Side-chain swaps in a minibinder against PhnB

The target was the putative glyoxalase superfamily protein PhnB from Pseudonocardiaceae.

Target sequence: MIWPCLMYRDAEAARVFLTEVFGFTEKVTVRDGDRIAHAEVAWPEGGGIMYGTVGNHPDYPQQVPGTQWVCVYTKDPDAVHERAVAAKATVMTEPYDAEYGARNVAIADSEGNVWTFGTYQGA

Starting binder sequence: SLLLEILEFLQQSLLALPRIHDRHYFKSLTKVFIRQVKRWKDPIVALGLRREGEDVISELEGVDFNSPKAKAYVIEKVREFVDKFEAAVKEALN

The two are predicted to dock like this:
């Protein structure tokens, strides 16, 4: 199992986006005053990420926020697309059928990370 | 309530720390724990845990995070404090 670690400038806005728009389930939230220092969300169909606020971990190699590309398996990328449209999120790639028989959609999160939701489970 | 908010933070920290494998990230999250315990000195003292709060801060501030034993030690000390705080909150709310 792989746990990507993402850093956000506004991790509270990211938390809302990840849970309400994409459909992640909240698992862990450790706060440092008003800022999320460390959080974990799980994808209902398996896997998850860790995330936090850029600057809370000064000795940790700094990630440039908004530069990540994440692929997520889902049986229903169109459902994620519908939520993204309803939330007026940026749809980077409209739902399409790929040559290898998968259906994909790509949506930018609150800070511009690109998330591809598709039916391909990987090799 | 404030006491339950503090308890939630302590429990979430204890859940998170064992899952952090990078020593720099682990150190950083430990520093968050220390800062929050210092911030909540007054409610900790009100629960009768002044010494326990001061001890956990001192013990964690003295950690050599380059040591291979640091992670286990930090988790042990955090768990000890969380257990004492939880017990004290349960007594205070009864």
């Amino acid at each position: 199992m792989i746990w990507p670690c993402l850093m956000y400038r506004d991790a509270e806005a990211a938390r809302v986006f990840l849970t309400e728009v994409f459909g992640f389930t909240e698992k862990v939230t450790v706060r440092d005053g008003d800022r999320i220092a460390h959080a974990e969300v799980a994808w209902p169909e398996g896997g998850g990420i860790m995330y936090g606020t850029v600057g809370n971990h000064p000795d940790y190699p700094q990630q440039v926020p908004g530069t990540q590309w994440v692929c997520v398996y889902t049986k229903d990328p169109d459902a994620v697309h519908e939520r993204a449209v309803a939330a007026k999120a940026t749809v980077m790639t409209e739902p399409y059928d790929a040559e290898y028989g998968a259906r994909n959609v790509a949506i930018a999160d609150s800070e511009g990370n690109v998330w591809t939701f598709g039916t391909y489970q990987g090799a | 309530s404030l006491l339950l908010e503090i308890l939630e933070f302590l429990q979430q920290s204890l859940l998170a720390l064992p899952r952090i494998h990078d020593r720099h990230y682990f150190k950083s999250l430990t520093k968050v724990f220390i800062r929050q315990v210092k911030r909540w000195k007054d409610p900790i003292v009100a629960l009768g845990l002044r010494r326990e709060g001061e001890d956990v801060i001192s013990e964690l501030e003295g950690v050599d995070f380059n040591s291979p034993k640091a992670k286990a030690y930090v988790i042990e000390k955090v768990r000890e404090f969380v257990d004492k705080f939880e017990a004290a909150v349960k007594e205070a709310l009864n």

All structures and binding changes were computed predictions, not laboratory measurements.

The first candidate made the swaps Ser28Tyr+Leu29Gln in helix 2 of the starting binder. Ser28 had hydrogen-bonded to the target's His57 and Asn56 backbone, while Leu29 lay against target Val30 and His38. Predicted affinity was far lower, so the starting design remained the template, the best design so far. No reliable binding geometry emerged. Tyrosine may have crowded a small polar site, or glutamine may have spoiled nonpolar packing.

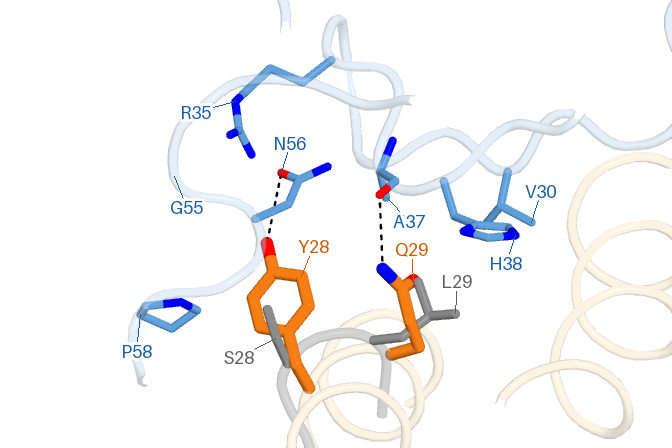
Ser28Tyr+Leu29Gln near target Val30, His38 and Asn56, with old side chains gray, new ones orange and target residues blue. The close-ups each come from a single predicted structure, whose polar contacts are dashed; the text counts only contacts that most of the models share.

In His21Asn+His24Leu, the binder's loop residue His21 had lacked a steady partner, and His24 in helix 2 had rested on target Asp59. Following these swaps, the binder was predicted to bind more tightly, and it became the template. Asn21 stayed unengaged, while Leu24 met target Tyr60. Leucine against an aromatic ring was a plausible benefit, although neither swap was tested alone.

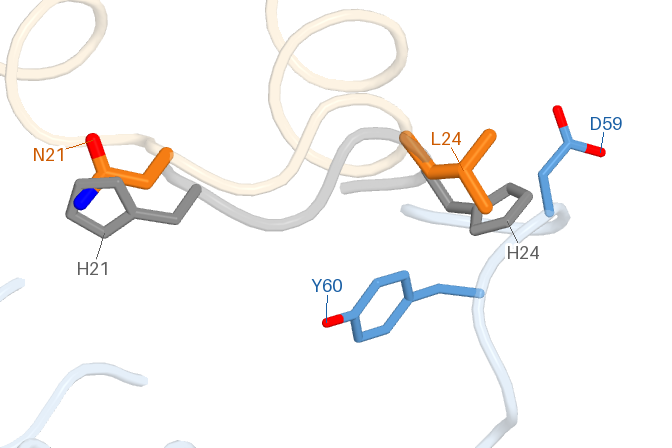
His21Asn+His24Leu with target Asp59 and Tyr60.

Ser28Ile+Val32Arg replaced the serine bonded to target His57 and a helix 2 valine lying against target Asp32 and Ala37. There was reason to expect much weaker binding than the template's. The binder could not be placed with confidence. Although arginine might have paired with the aspartate, either larger side chain may have lacked room.

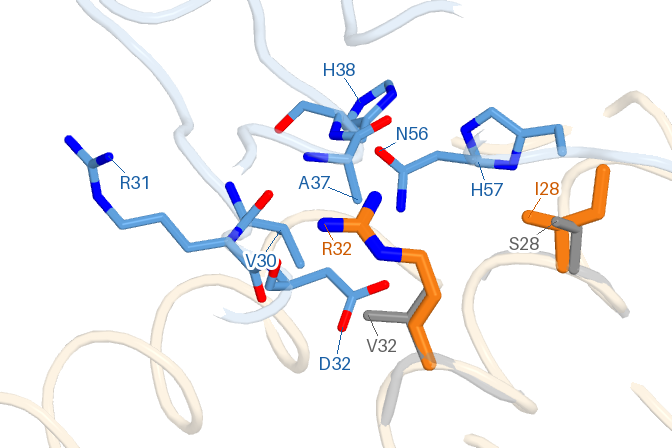
Ser28Ile+Val32Arg laid onto the template's pose, with target Asp32, Ala37 and His57.

Helix 1 was altered by Phe9Glu+Gln12Tyr. Phe9 had touched target Val30 and Arg31, and Gln12 had lain along the target's Val28 to Val30 strand, bonding to the Thr29 backbone. The predicted grip tightened, making this the template. Tyr12 covered the same stretch without the bond, and Glu9 only grazed Arg31. Binder Gln36 gained a hydrogen bond to the Arg31 backbone and binder Arg39 a salt bridge to target Asp32, though some packing elsewhere was lost. The benefit may have come from this resettling.

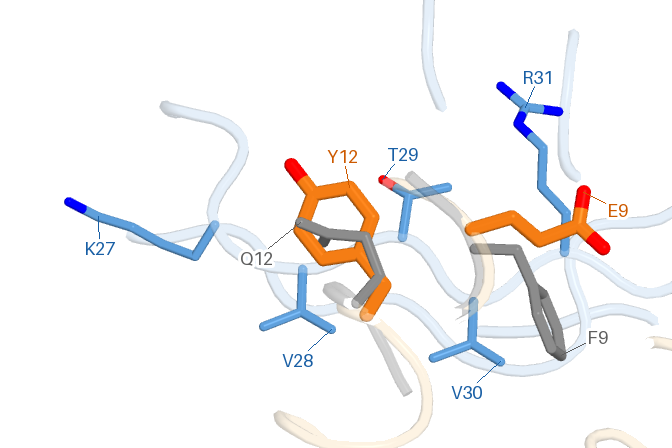
Phe9Glu+Gln12Tyr along target Lys27 to Arg31.

Tyr25Met+Leu29Ala changed two helix 2 residues that had pressed against target His38 and His57. Tyr25 had also hydrogen-bonded to His38 and touched target Tyr60. This variant's computed affinity fell far below the template's, and its placement was uncertain. The smaller side chains probably left the histidines poorly covered, and methionine had no hydroxyl to offer.

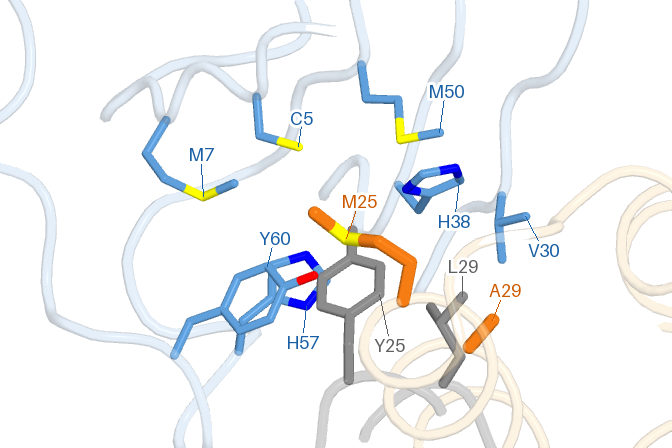
Tyr25Met+Leu29Ala with target His38, His57 and Tyr60.

Ser13Met+Ser28Leu exchanged a helix 1 serine that had brushed target Val30 and the serine bonded to target Asn56 and His57. After these swaps, the binder was expected to hold far less tightly than the template. No dependable complex was found, but the result again suggested that binder position 28 tolerated bulk poorly.

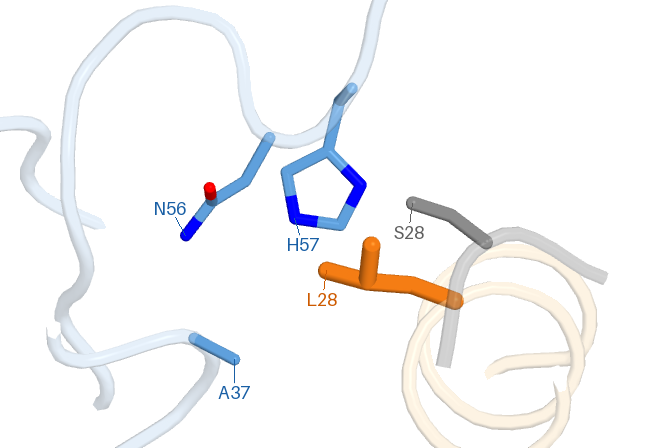
Ser28Leu beside target Ala37, Asn56 and His57.

Tyr12Lys+Gln36Glu replaced the ring covering target Val28 to Val30 and the helix 2 glutamine bonded to the target's Arg31 backbone. The prediction pointed to much weaker binding than the template's. Lys12 hardly reached the strand. Glu36 bonded to the backbone of target Gly33 but sat near target Asp32, so charge repulsion may have compounded the lost packing.

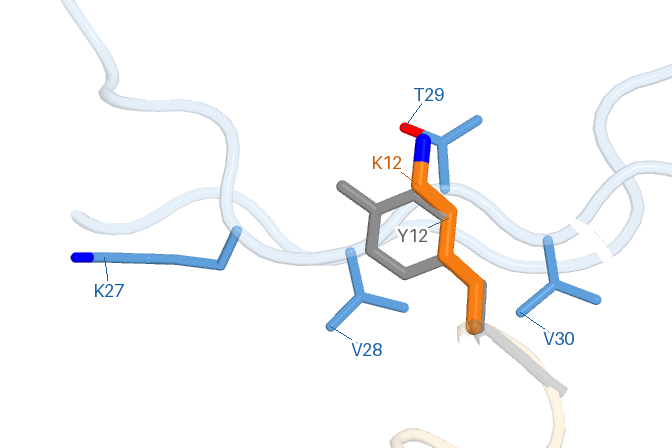
Tyr12Lys opposite target Lys27 to Val30.

The binder was next altered by Arg19Met+Ile20Arg. Arg19 in helix 1 had formed a salt bridge with target Glu40, and the loop residue Ile20 had skimmed target His38. The modelled grip was looser than the template's. Met19 found no steady partner, Arg20 took over the bridge and touched target Met50, and binder Leu29 lost contact with His38. Moving the charge apparently preserved the pairing at some cost to the fit.

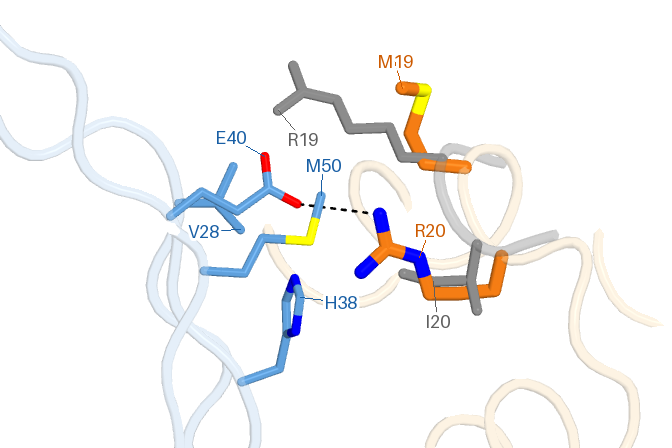
Arg19Met+Ile20Arg with target Val28, His38, Glu40 and Met50.

Tyr12Gln+Ile57Val restored glutamine where tyrosine had covered target Val28 to Val30, and shortened a helix 3 residue with no lasting target contact. This variant had higher predicted affinity and became the template. Gln12 regained its hydrogen bond to the target's Thr29 backbone, while Val57 remained unengaged. That bond was the likelier explanation, suggesting that the earlier gain had not depended on tyrosine, although an indirect effect of Val57 remained possible.

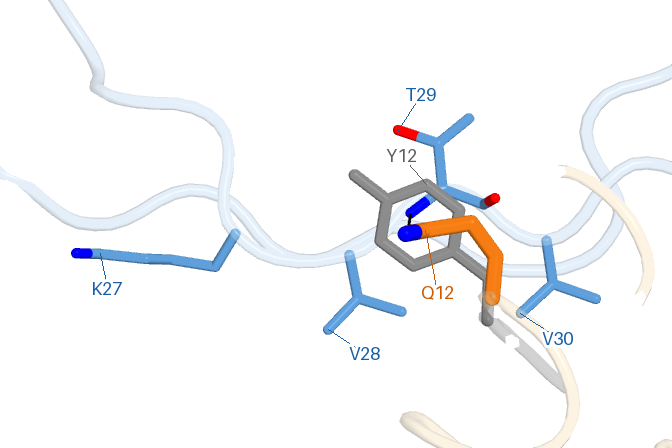
Tyr12Gln beside target Lys27 to Val30.

Asp22Arg+Ser28Thr changed a loop aspartate resting on target Tyr60 and the serine bonded to target Asn56 and His57. Following these swaps, binding was predicted to be less tight than the template's. Arg22 added a hydrogen bond to Tyr60, but Thr28 lost both of serine's bonds and merely brushed Asn56. Even one extra methyl group may have kept the hydroxyl from its partners.

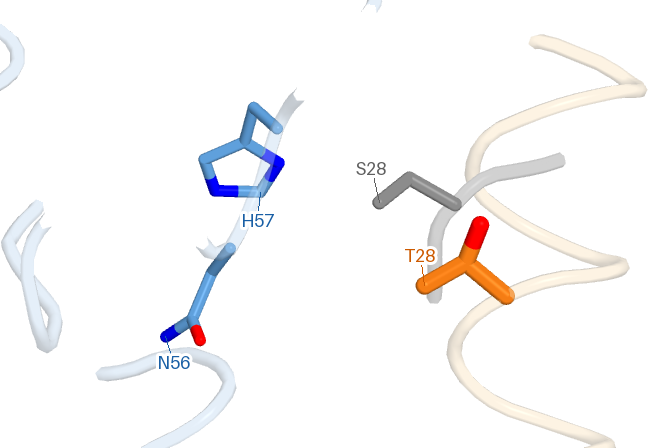
Ser28Thr with target Asn56 and His57.

In Gln12His+Ala16Met, Gln12 had bonded to the target's Thr29 backbone, and Ala16, one helical turn along, had lightly touched target Val28, Val30 and His38. There were grounds to expect weaker binding than the template's. Yet His12 kept the backbone bond, and Met16 packed against all of alanine's neighbors and target Glu40. The contacts did not explain the loss.

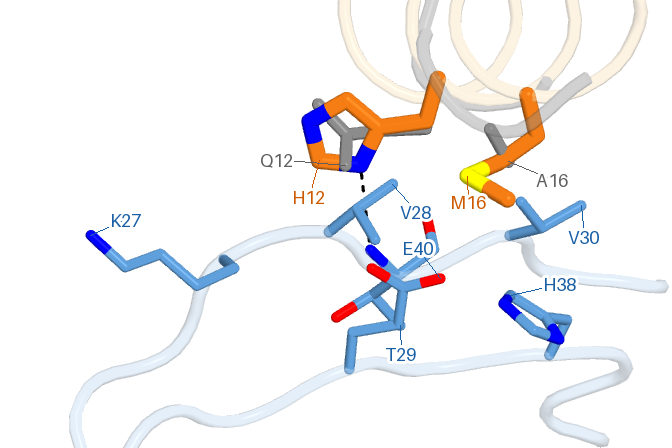
Gln12His+Ala16Met with target Val28, Thr29, Val30, His38 and Glu40.

Gln12Leu+Ala16Tyr altered the same backbone-bonded glutamine and lightly engaged alanine. The predicted grip loosened greatly relative to the template. Both new residues settled on target Val30, and the Thr29 bond disappeared. Binder Leu15 left target Val28, and binder Tyr25 lost its bond to target His57. Leucine's side chain could not hydrogen-bond, and the large ring may have displaced the helix.

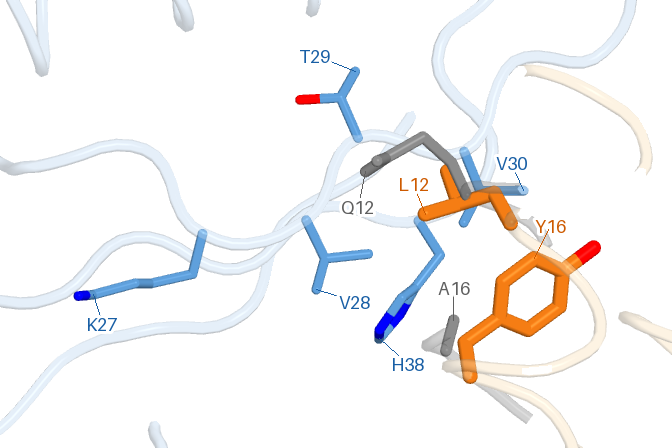
Gln12Leu+Ala16Tyr with target Lys27 to Val30 and His38.

Glu9Met+Gln12Glu replaced the glutamate grazing target Arg31 and the glutamine bonded to target Thr29. Against the template, this variant's computed affinity was far lower. Met9 made no steady contact, while Glu12 kept a backbone bond and also touched target Val30. The contacts offered little explanation, though partly burying a charge against the strand may have been costly.

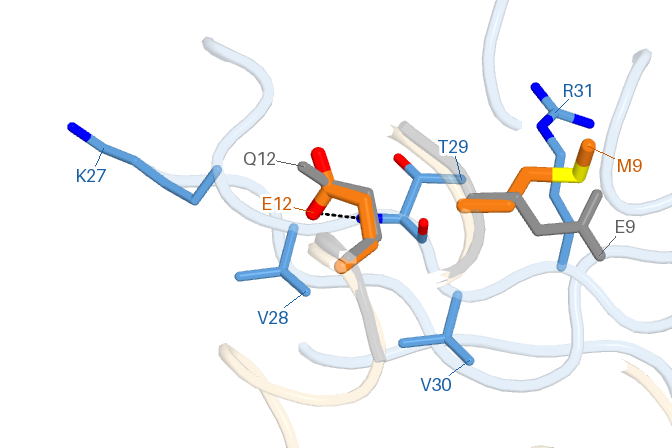
Glu9Met+Gln12Glu along target Lys27 to Arg31.

Arg19Tyr+Arg39Leu removed two positive charges. Arg19 had paired with target Glu40 and leaned on target Val28, and Arg39 in helix 2 had touched target Gly33. With these swaps, the binder was expected to bind far less tightly than the template, and its position was unresolved. Losing the salt bridge, or general attraction to this acidic surface, was a plausible cause.

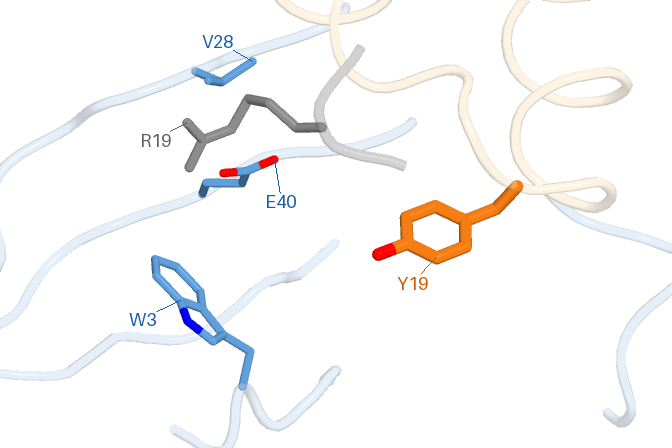
Arg19Tyr laid onto the template's pose, with target Trp3, Val28 and Glu40.

Asp22Glu+Tyr25Lys changed two residues that had touched target Tyr60, with Tyr25 also packed against and hydrogen-bonded to target His38 and His57. There was reason to expect far weaker binding than the template's. Glu22 scarcely reached Tyr60, Lys25 retained only packing against His38, and binder Ser28 and Val32 parted from target His57 and Ala37, respectively. The tyrosine ring had probably helped seat helix 2.

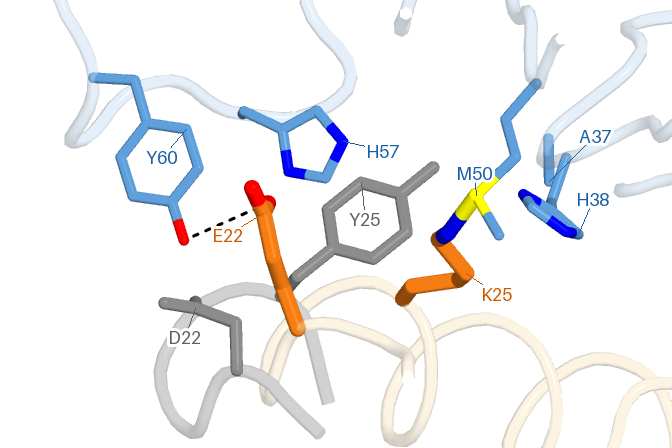
Asp22Glu+Tyr25Lys with target Ala37, His38, His57 and Tyr60.

The binder was altered by Asp22Gly+Arg35Gln, where Asp22 had rested on target Tyr60 and Arg35 in helix 2 had formed a salt bridge with target Asp32. Its predicted grip became much looser than the template's, with no trustworthy bound arrangement. Glycine may have made the loop too flexible, and neutral glutamine could not replace the charge pair.

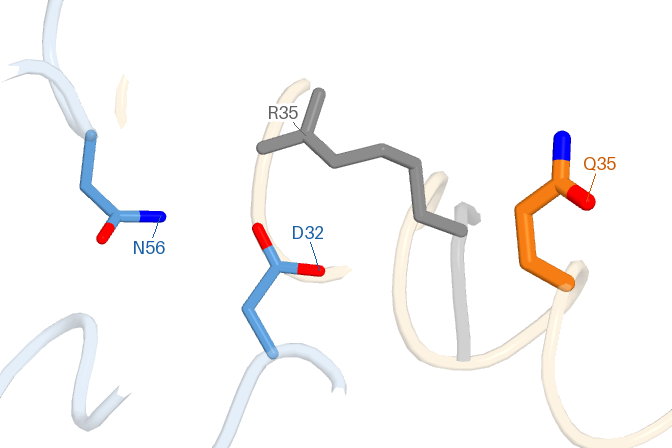
Arg35Gln laid onto the template's pose, with target Asp32 and Asn56.

The best design overall was the template established by Tyr12Gln+Ile57Val. It differed from the start by Phe9Glu+His21Asn+His24Leu+Ile57Val and was predicted to bind far better, through a confidently modelled interface.

Final binder sequence: SLLLEILEELQQSLLALPRINDRLYFKSLTKVFIRQVKRWKDPIVALGLRREGEDVVSELEGVDFNSPKAKAYVIEKVREFVDKFEAAVKEALN

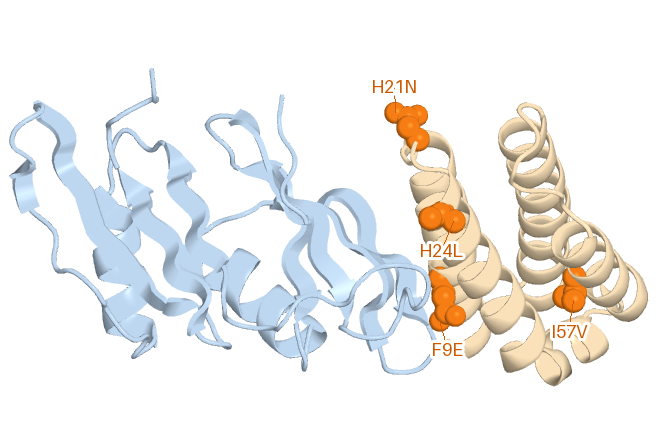
The final complex, with the target pale blue, the binder pale orange and side chains differing from the start as orange spheres.

Because the swaps came in pairs, each position's needs were inferred. The predictions favored a binder with an aromatic, hydrogen-bonding Tyr25 against target His38, His57 and Tyr60, and a small, polar Ser28 bonded to target Asn56 and His57. Moderately sized nonpolar side chains at binder positions 24, 29 and 32 surrounded this pair, with Asp22 retained in the loop. They also favored a neutral amide at binder position 12 for the target's Thr29 backbone, and arginines at 19 and 35 for target Glu40 and Asp32. The changes to avoid in the binder, by these predictions, were enlarging Ser28 or Ala16, removing the Tyr25 ring or either salt-bridging arginine, charging position 12, and placing an acid at position 36 beside target Asp32.